# Changing a nanobody against a bacterial YlxR protein

The target is a bacterial protein of the YlxR family, possibly just one domain of it.

Target sequence: MEKTTPLRTCIACRRKENRTTLLRIARDTDGRLGLWKGSGRSAYCHPTAACFEAALGKGRLERALRGPVTPPEREALKTEIVCQLR

Its site combines helix residues, including Thr20, Phe52 and Ile81, with strand residues Leu23 and Leu35 and loop residues such as Pro47, Leu85 and Arg86.

The binder is a nanobody, numbered sequentially along its chain, with binding loops CDR1, CDR2 and CDR3.

Starting nanobody: QVKLQESGGGLVQPGESLTLSCAVSVRIEGALAVGWYRQAPGKQREMVASINFLGITLYLDSVKGRFTVSRDNTKNTVKLQMNSLKPEDTAIYYCNAVLLRGGGAEDYWGQGTQVTVSS

Modelled complex:
Amino acid sequence: MEKTTPLRTCIACRRKENRTTLLRIARDTDGRLGLWKGSGRSAYCHPTAACFEAALGKGRLERALRGPVTPPEREALKTEIVCQLR
Amino acid sequence: QVKLQESGGGLVQPGESLTLSCAVSVRIEGALAVGWYRQAPGKQREMVASINFLGITLYLDSVKGRFTVSRDNTKNTVKLQMNSLKPEDTAIYYCNAVLLRGGGAEDYWGQGTQVTVSS
Repeated sequence: MEKTTPLRTCIACRRKENRTTLLRIARDTDGRLGLWKGSGRSAYCHPTAACFEAALGKGRLERALRGPVTPPEREALKTEIVCQLR
Repeated sequence: QVKLQESGGGLVQPGESLTLSCAVSVRIEGALAVGWYRQAPGKQREMVASINFLGITLYLDSVKGRFTVSRDNTKNTVKLQMNSLKPEDTAIYYCNAVLLRGGGAEDYWGQGTQVTVSS
């Protein structure tokens, strides 16, 4: 029997998608912002330049993760996603 | 089911140009990366060029300045412009796409297209 996958809202464009097709951003147990590693509150966004860049805009990650996000953390997130995809 | 189909290979003389094209059966807009690999007889397959969802490109050092990768998300195609071809560029060229699937990123491959540069 095929399992249904929950829908999540992209924090950039506000459209709902299958969770498995969205980037899932979270803080790890050390507090490092990055791709989700098995636990913690998540922010979701489309893997497109438009949505990812908008997701890094003011307030988006802060609301989704319910905590402050600093400019250096935003730059580190960009670097980590590029490295993990290559 | 994800299918990738390459075209545009052939036999050319040194210094000539070719454009490879890859048609992808699913939307590539959501792909984490798309690109081209090649394999010459007796050698390991190597990455030639890639472009990720942020528009960042990577190139094998020996092709920088001669090859350009691009994608057209509307037409679901990936292209490789190959200029100033050399005999050492002779290989089978494979289209690659990296897609998000339930458990993470998965690689998908085409069947390959032969590029032969005469010596």

All structures and outcomes here are computed, and no binding has been measured. Each mutant is compared with the parent, the best design so far. Changes always refer to binder residues.

## Gly30→Ala and Phe53→Trp

If we introduce Gly30→Ala and Phe53→Trp, should we expect improvement?

Prediction: No, expect a decline.

Gly30 in CDR1 grazes target Pro47, while Phe53 in CDR2 nestles among target Leu23, Pro47, Thr48, Phe52 and Ile81. The mutant has no reliable pose. Either larger side chain might crowd the interface.

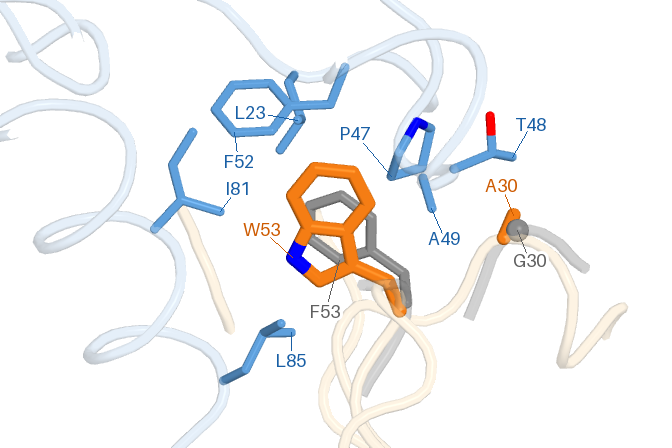
Phe53→Trp and Gly30→Ala near target Leu23, Pro47 and Phe52, with old side chains gray, new ones orange and target residues blue. Throughout, dashed lines are the polar contacts of just the one model drawn; the discussion ignores those that don't recur across predictions.

## Leu54→Met

Is the Leu54→Met mutant a poorer binder than the parent?

Prediction: No, it is a better binder.

In CDR2, leucine rests against target Phe52 alone, whereas methionine also reaches Ala49 and Glu53. Its longer, flexible chain seems to suit this helix. Binder Asp107 also gains a salt bridge to target Arg86. This mutant becomes the parent.

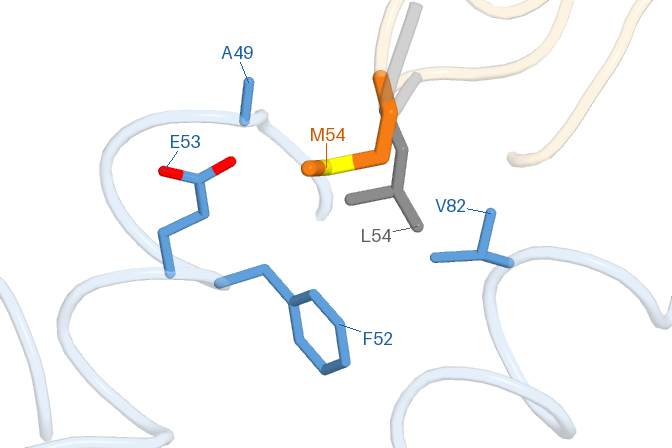
Leu54→Met with target Ala49, Phe52, Glu53 and Val82.

## Phe53→Glu and Leu100→Gln

Would ordering Phe53→Glu with Leu100→Gln give me a better binder?

Prediction: No, a far worse one.

Leu100 in CDR3 lies against target Thr21, Leu22, Leu23 and Pro47, sharing part of the patch under binder Phe53. No dependable pose emerges, plausibly because charged and polar groups are costly to bury there.

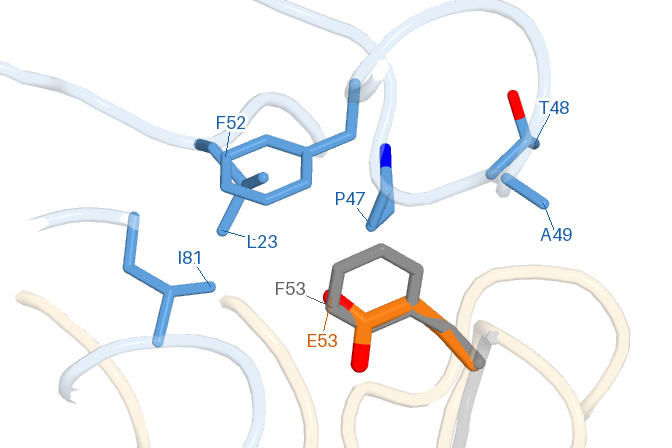
Phe53→Glu, laid onto the parent's pose, with target Leu23, Pro47, Phe52 and Ile81.

## Gly30→Lys and Gly102→Ser

What would you expect Gly30→Lys with Gly102→Ser to do to binding?

Prediction: Probably weaken it.

The glycines only brush the target, Gly30 at Pro47 and CDR3's Gly102 at Thr20. The mutant's placement is uncertain. Such faint contacts explain little, though either loop may need glycine's flexibility.

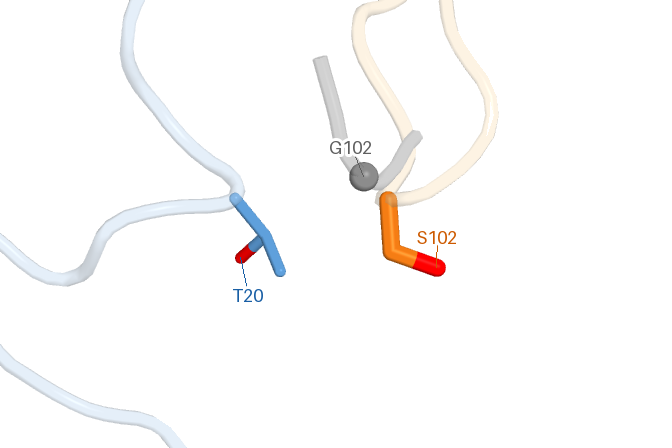
Gly102→Ser with target Thr20.

## Phe53→Thr and Leu100→Gly

Should we expect Phe53→Thr with Leu100→Gly to improve the binder?

Prediction: No, expect a steep decline.

Both parent side chains cover target Leu23 and Pro47. Shrinking them together removes much of the nonpolar surface available for packing, which may be why no convincing pose remains.

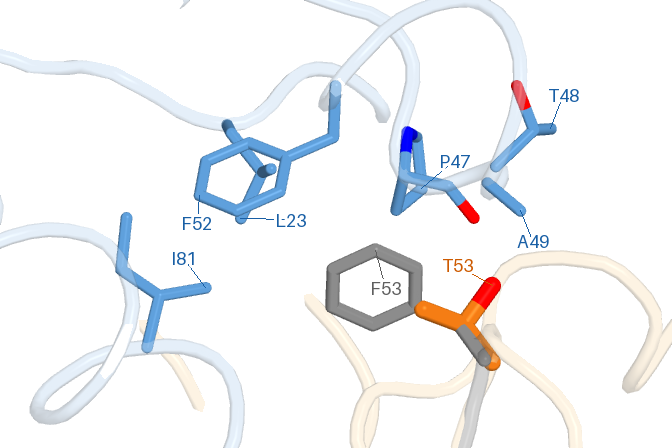
Phe53→Thr, laid onto the parent's pose, with target Leu23, Pro47, Phe52 and Ile81.

## Leu58→Lys and Leu99→Arg

Do Leu58→Lys and Leu99→Arg make a poorer binder?

Prediction: No, a better one.

Neither leucine holds a steady target contact in the parent. Lys58 in CDR2 now lies against target Arg86, while Arg99 in CDR3 remains unengaged. Binder Phe53 gains target Leu85, and binder Ile56 gains target Val82. Replacing idle leucines with polar residues may help, but their contributions cannot be separated. Both carry forward.

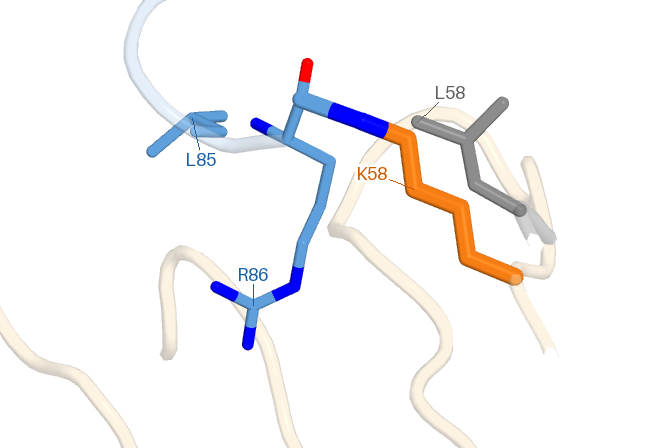
Leu58→Lys with target Leu85 and Arg86.

## Leu32→Tyr and Arg101→Asn

Would ordering Leu32→Tyr with Arg101→Asn get me a better binder?

Prediction: Yes, a better binder.

Leu32 in CDR1 touches target Pro47 and Leu85. Tyrosine, offering both a ring and a hydroxyl, contacts Ile81, Leu85 and Arg86 and hydrogen-bonds to the Ile81 backbone. In CDR3, Asn101 settles against target Thr20, which arginine only skimmed. These gains appear to outweigh the loss of target Leu85 by Phe53, and of target Thr21 and Leu22 by Leu100. Both changes stay.

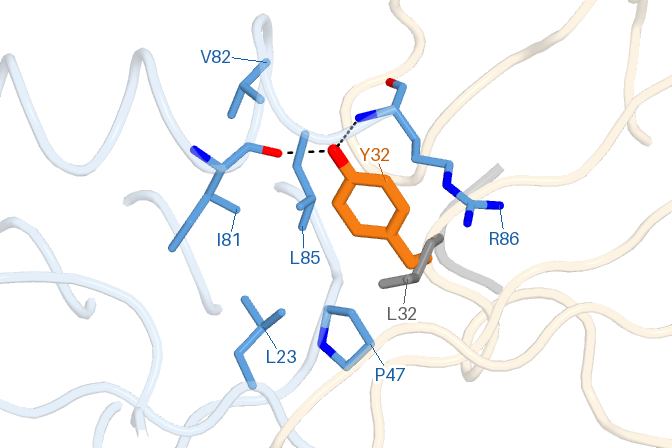
Leu32→Tyr with target Pro47, Ile81, Leu85 and Arg86.

## Gly30→Ser

What, if anything, should Gly30→Ser do to binding strength?

Prediction: Probably weaken it.

Glycine grazes target Thr21 and Pro47, and serine grazes only Pro47. That difference hardly explains the decline. This lone change suggests that CDR1 prefers a backbone shape most accessible to glycine.

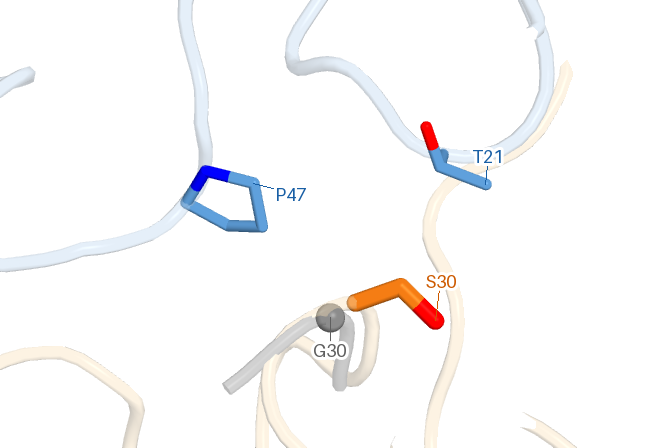
Gly30→Ser with target Thr21 and Pro47.

## Gly30→Asn and Phe53→Asn

If we introduce Gly30→Asn and Phe53→Asn, should the binder improve?

Prediction: No, expect a large decline.

One change removes the glycine beside target Thr21 and Pro47. The other swaps the ring contacting target Leu23, Phe52 and Ile81 for a small polar amide. Either could account for the lack of a trustworthy pose.

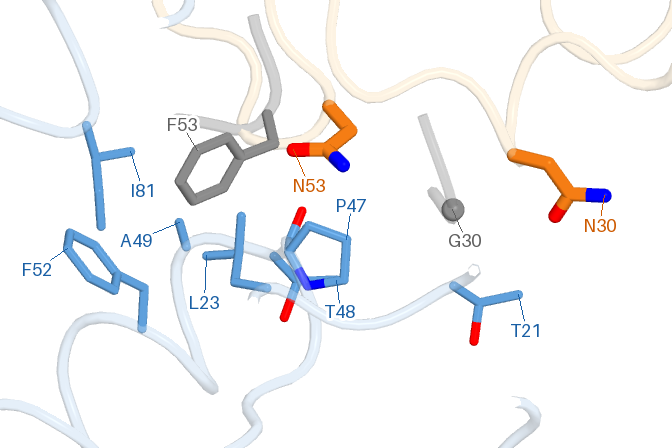
Phe53→Asn and Gly30→Asn with target Thr21, Leu23, Pro47 and Phe52.

## Met54→Asp

Is the Met54→Asp mutant a poorer binder than the parent?

Prediction: Yes, far poorer.

Methionine spans target Ala49, Phe52, Glu53 and Val82, but the mutant cannot be placed reliably. Aspartate is probably too short and polar for this patch, and target Glu53 may repel it.

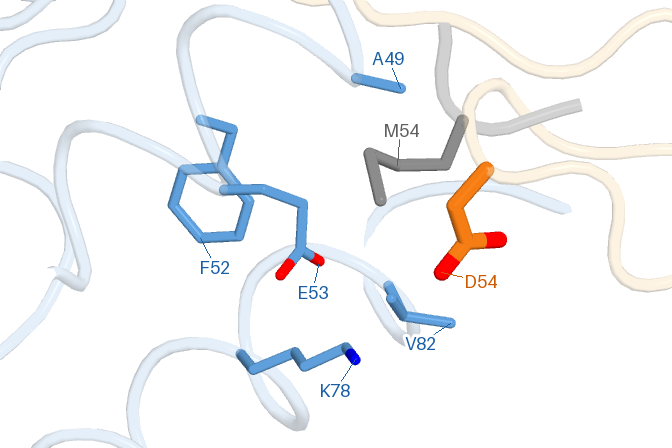
Met54→Asp with target Ala49, Phe52, Glu53 and Val82.

## Leu100→Tyr

Would ordering Leu100→Tyr give me a better binder?

Prediction: Yes, a better one.

In this parent, Leu100 sits against target Leu35 and Leu85. Tyrosine keeps both contacts and adds a hydrogen bond to the target's Arg86 backbone, a likely source of the gain. Framework Tyr37 also bonds to Arg86, while binder Tyr32 loses its contact there and Lys58 its backbone hydrogen bond. Tyr100 is kept.

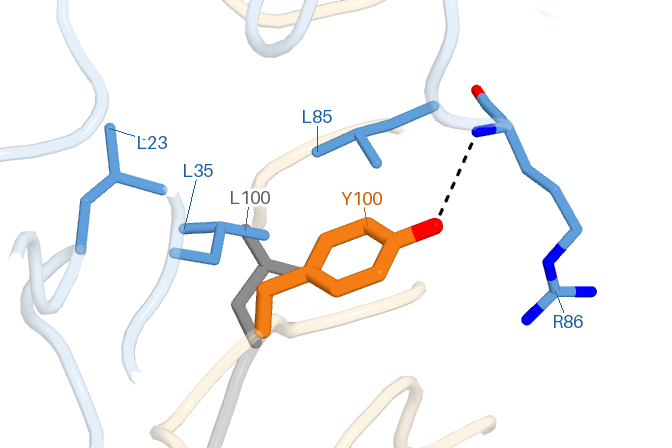
Leu100→Tyr with target Leu35, Leu85 and Arg86.

## Gly30→Phe and Phe53→Leu

How would you expect Gly30→Phe with Phe53→Leu to affect binding?

Prediction: Probably weaken it greatly.

Phe30 presses on target Thr21, His46, Pro47 and Thr48, which glycine at most grazed. Leu53, however, reaches only target Pro47 and Leu85, giving up Leu23, Thr48, Phe52 and Ile81. Binder Tyr32 and Asn52 lose their hydrogen bonds to the backbones of target Ile81 and Val82. The new packing apparently cannot make up for these losses.

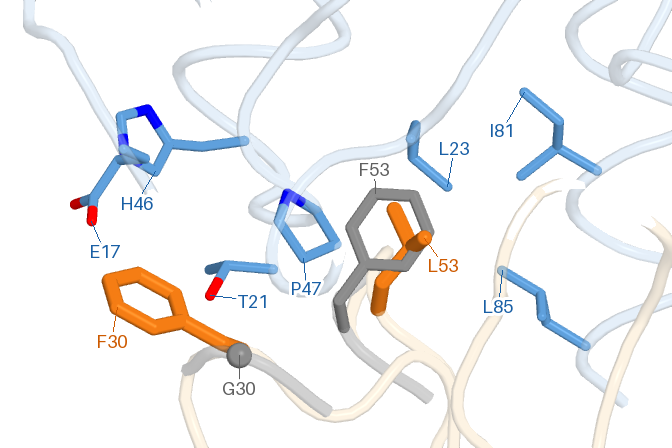
Phe53→Leu and Gly30→Phe with target Thr21, His46, Pro47 and Leu85.

## Tyr32→Leu and Arg99→Phe

Should we expect improvement from Tyr32→Leu with Arg99→Phe?

Prediction: No, expect a sharp decline.

Leu32 keeps target Leu85 but loses tyrosine's packing and hydrogen bond at Ile81. Arg99 brushes target Thr20 and Thr21, while Phe99 finds no stable partner. Hydrogen bonds from binder Tyr37 and Asn52 also vanish, as does Met54's contact with target Val82, suggesting a wider loosening.

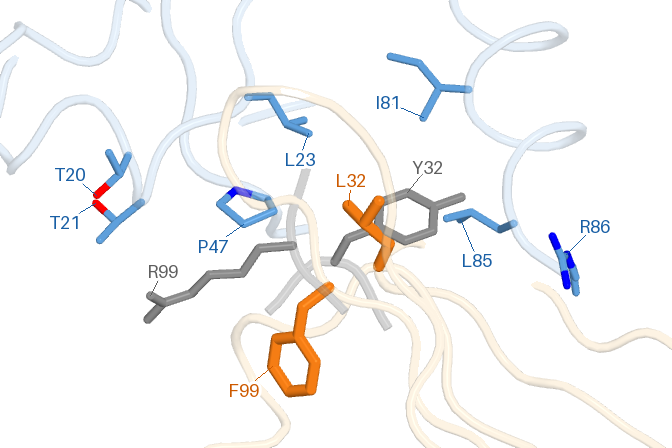
Tyr32→Leu and Arg99→Phe with target Thr20, Thr21, Ile81 and Leu85.

## Ser50→Ala and Asp107→Glu

Do Ser50→Ala and Asp107→Glu make a poorer binder?

Prediction: Yes, a much poorer one.

In CDR2, Ser50 skims target Arg86, whereas Ala50 contacts Leu85. In CDR3, Glu107 retains aspartate's charge but loses its salt bridge to target Arg86, perhaps because of its extra length. The pose shifts, making some new contacts but breaking the hydrogen bonds of binder Tyr37 and Asn52.

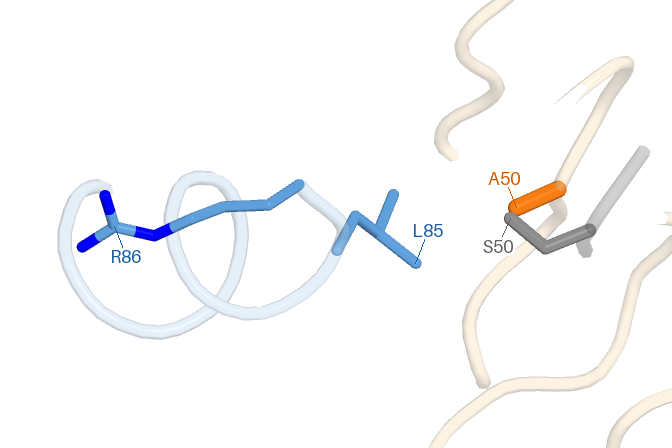
Ser50→Ala with target Leu85 and Arg86.

## Arg99→Phe and Asp107→Glu

Would ordering Arg99→Phe with Asp107→Glu give me a better binder?

Prediction: No, a far worse one.

The parent's light touch on target Thr20 and Thr21 and its salt bridge to Arg86 give way to an unresolved pose. Disturbing that bridge is a plausible cause, but neither change is tested alone.

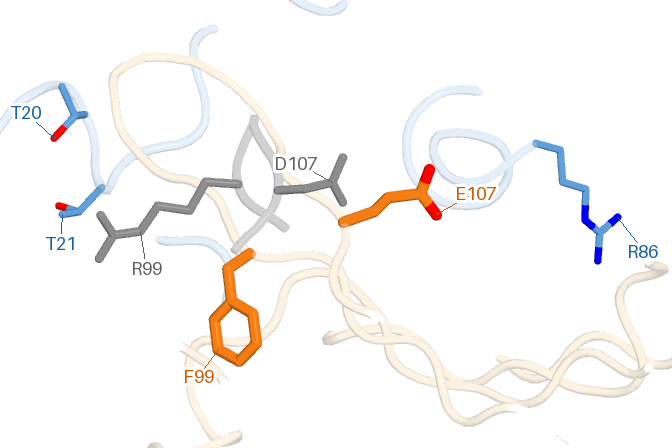
Asp107→Glu and Arg99→Phe with target Thr20, Thr21 and Arg86.

## Asn101→Ile and Glu106→Val

What would you expect Asn101→Ile with Glu106→Val to do to binding?

Prediction: Probably strengthen it.

Like asparagine, Ile101 rests on target Thr20, and may better suit its methyl group. Position 106, also in CDR3, has no lasting target contact either way. Binder Tyr32 regains target Arg86, while Lys58 loses a hydrogen bond to the target's Cys83 backbone. The contacts leave the gain largely unexplained. Both changes carry forward.

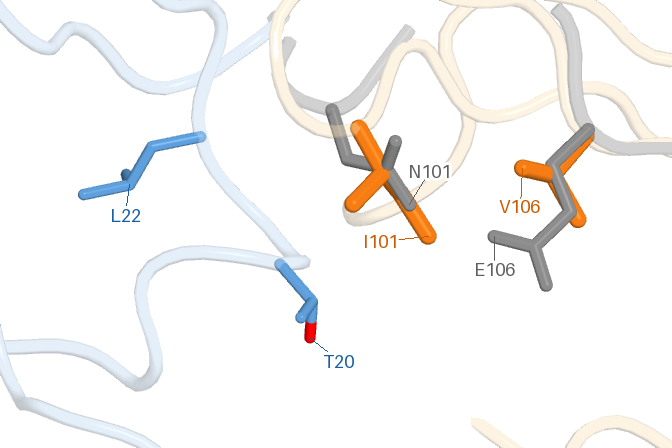
Asn101→Ile and Glu106→Val with target Thr20 and Leu22.

## Ile56→Glu

If we introduce Ile56→Glu, should we expect improvement?

Prediction: No, expect a large decline.

In CDR2, isoleucine only grazes target Val82, while glutamate lies against it, probably an unfavorable place for a charge. Binder Met54 gains target Phe52, but Tyr100 loses its hydrogen bond to the target's Arg86 backbone.

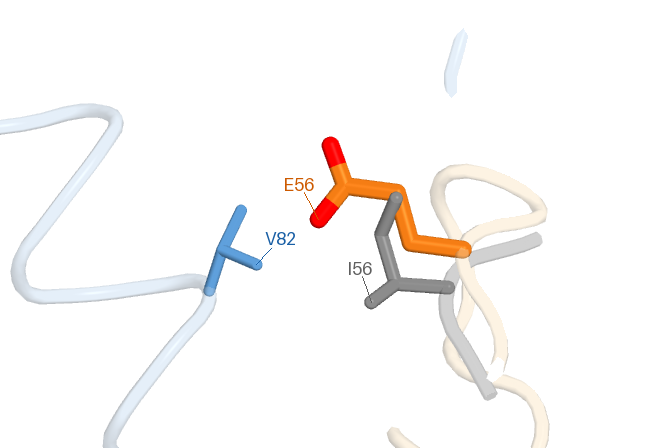
Ile56→Glu with target Val82.

## The resulting design

The best design carries Leu32→Tyr, Leu54→Met, Leu58→Lys, Leu99→Arg, Leu100→Tyr, Arg101→Ile and Glu106→Val. It is predicted to be far better than the start, with a confidently modelled interface.

Final sequence: QVKLQESGGGLVQPGESLTLSCAVSVRIEGAYAVGWYRQAPGKQREMVASINFMGITKYLDSVKGRFTVSRDNTKNTVKLQMNSLKPEDTAIYYCNAVRYIGGGAVDYWGQGTQVTVSS

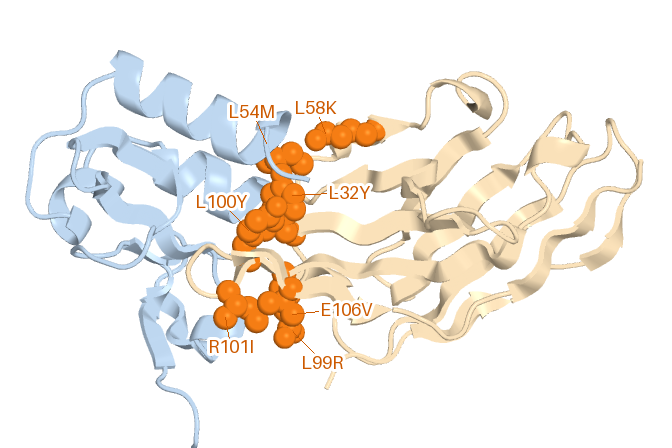
The final complex, with the target pale blue, the binder pale orange and side chains that differ from the start as orange spheres.

## What this target wants

The predictions favor nonpolar packing in the middle of the site: binder Phe53 among target Leu23, Pro47, Phe52 and Ile81, flexible Met54 against target Ala49, Glu53 and Val82, and Ile101 on target Thr20. Every replacement of Phe53 fares worse, though always alongside another change.

They also favor polar partners for the target's C-terminal stretch. Binder Tyr32 and Tyr100 combine packing with hydrogen bonds to the backbones of target Ile81 and Arg86. Binder Asn52 and Lys58 bond to the backbones of target Val82 and Leu85, while binder Tyr37 and Asp107 hold target Arg86.

The predictions argue against acidic residues at binder positions 54 and 56 and against replacing Gly30. Less directly, they discourage shrinking Phe53 or Tyr32, lengthening Asp107, or placing phenylalanine at position 99.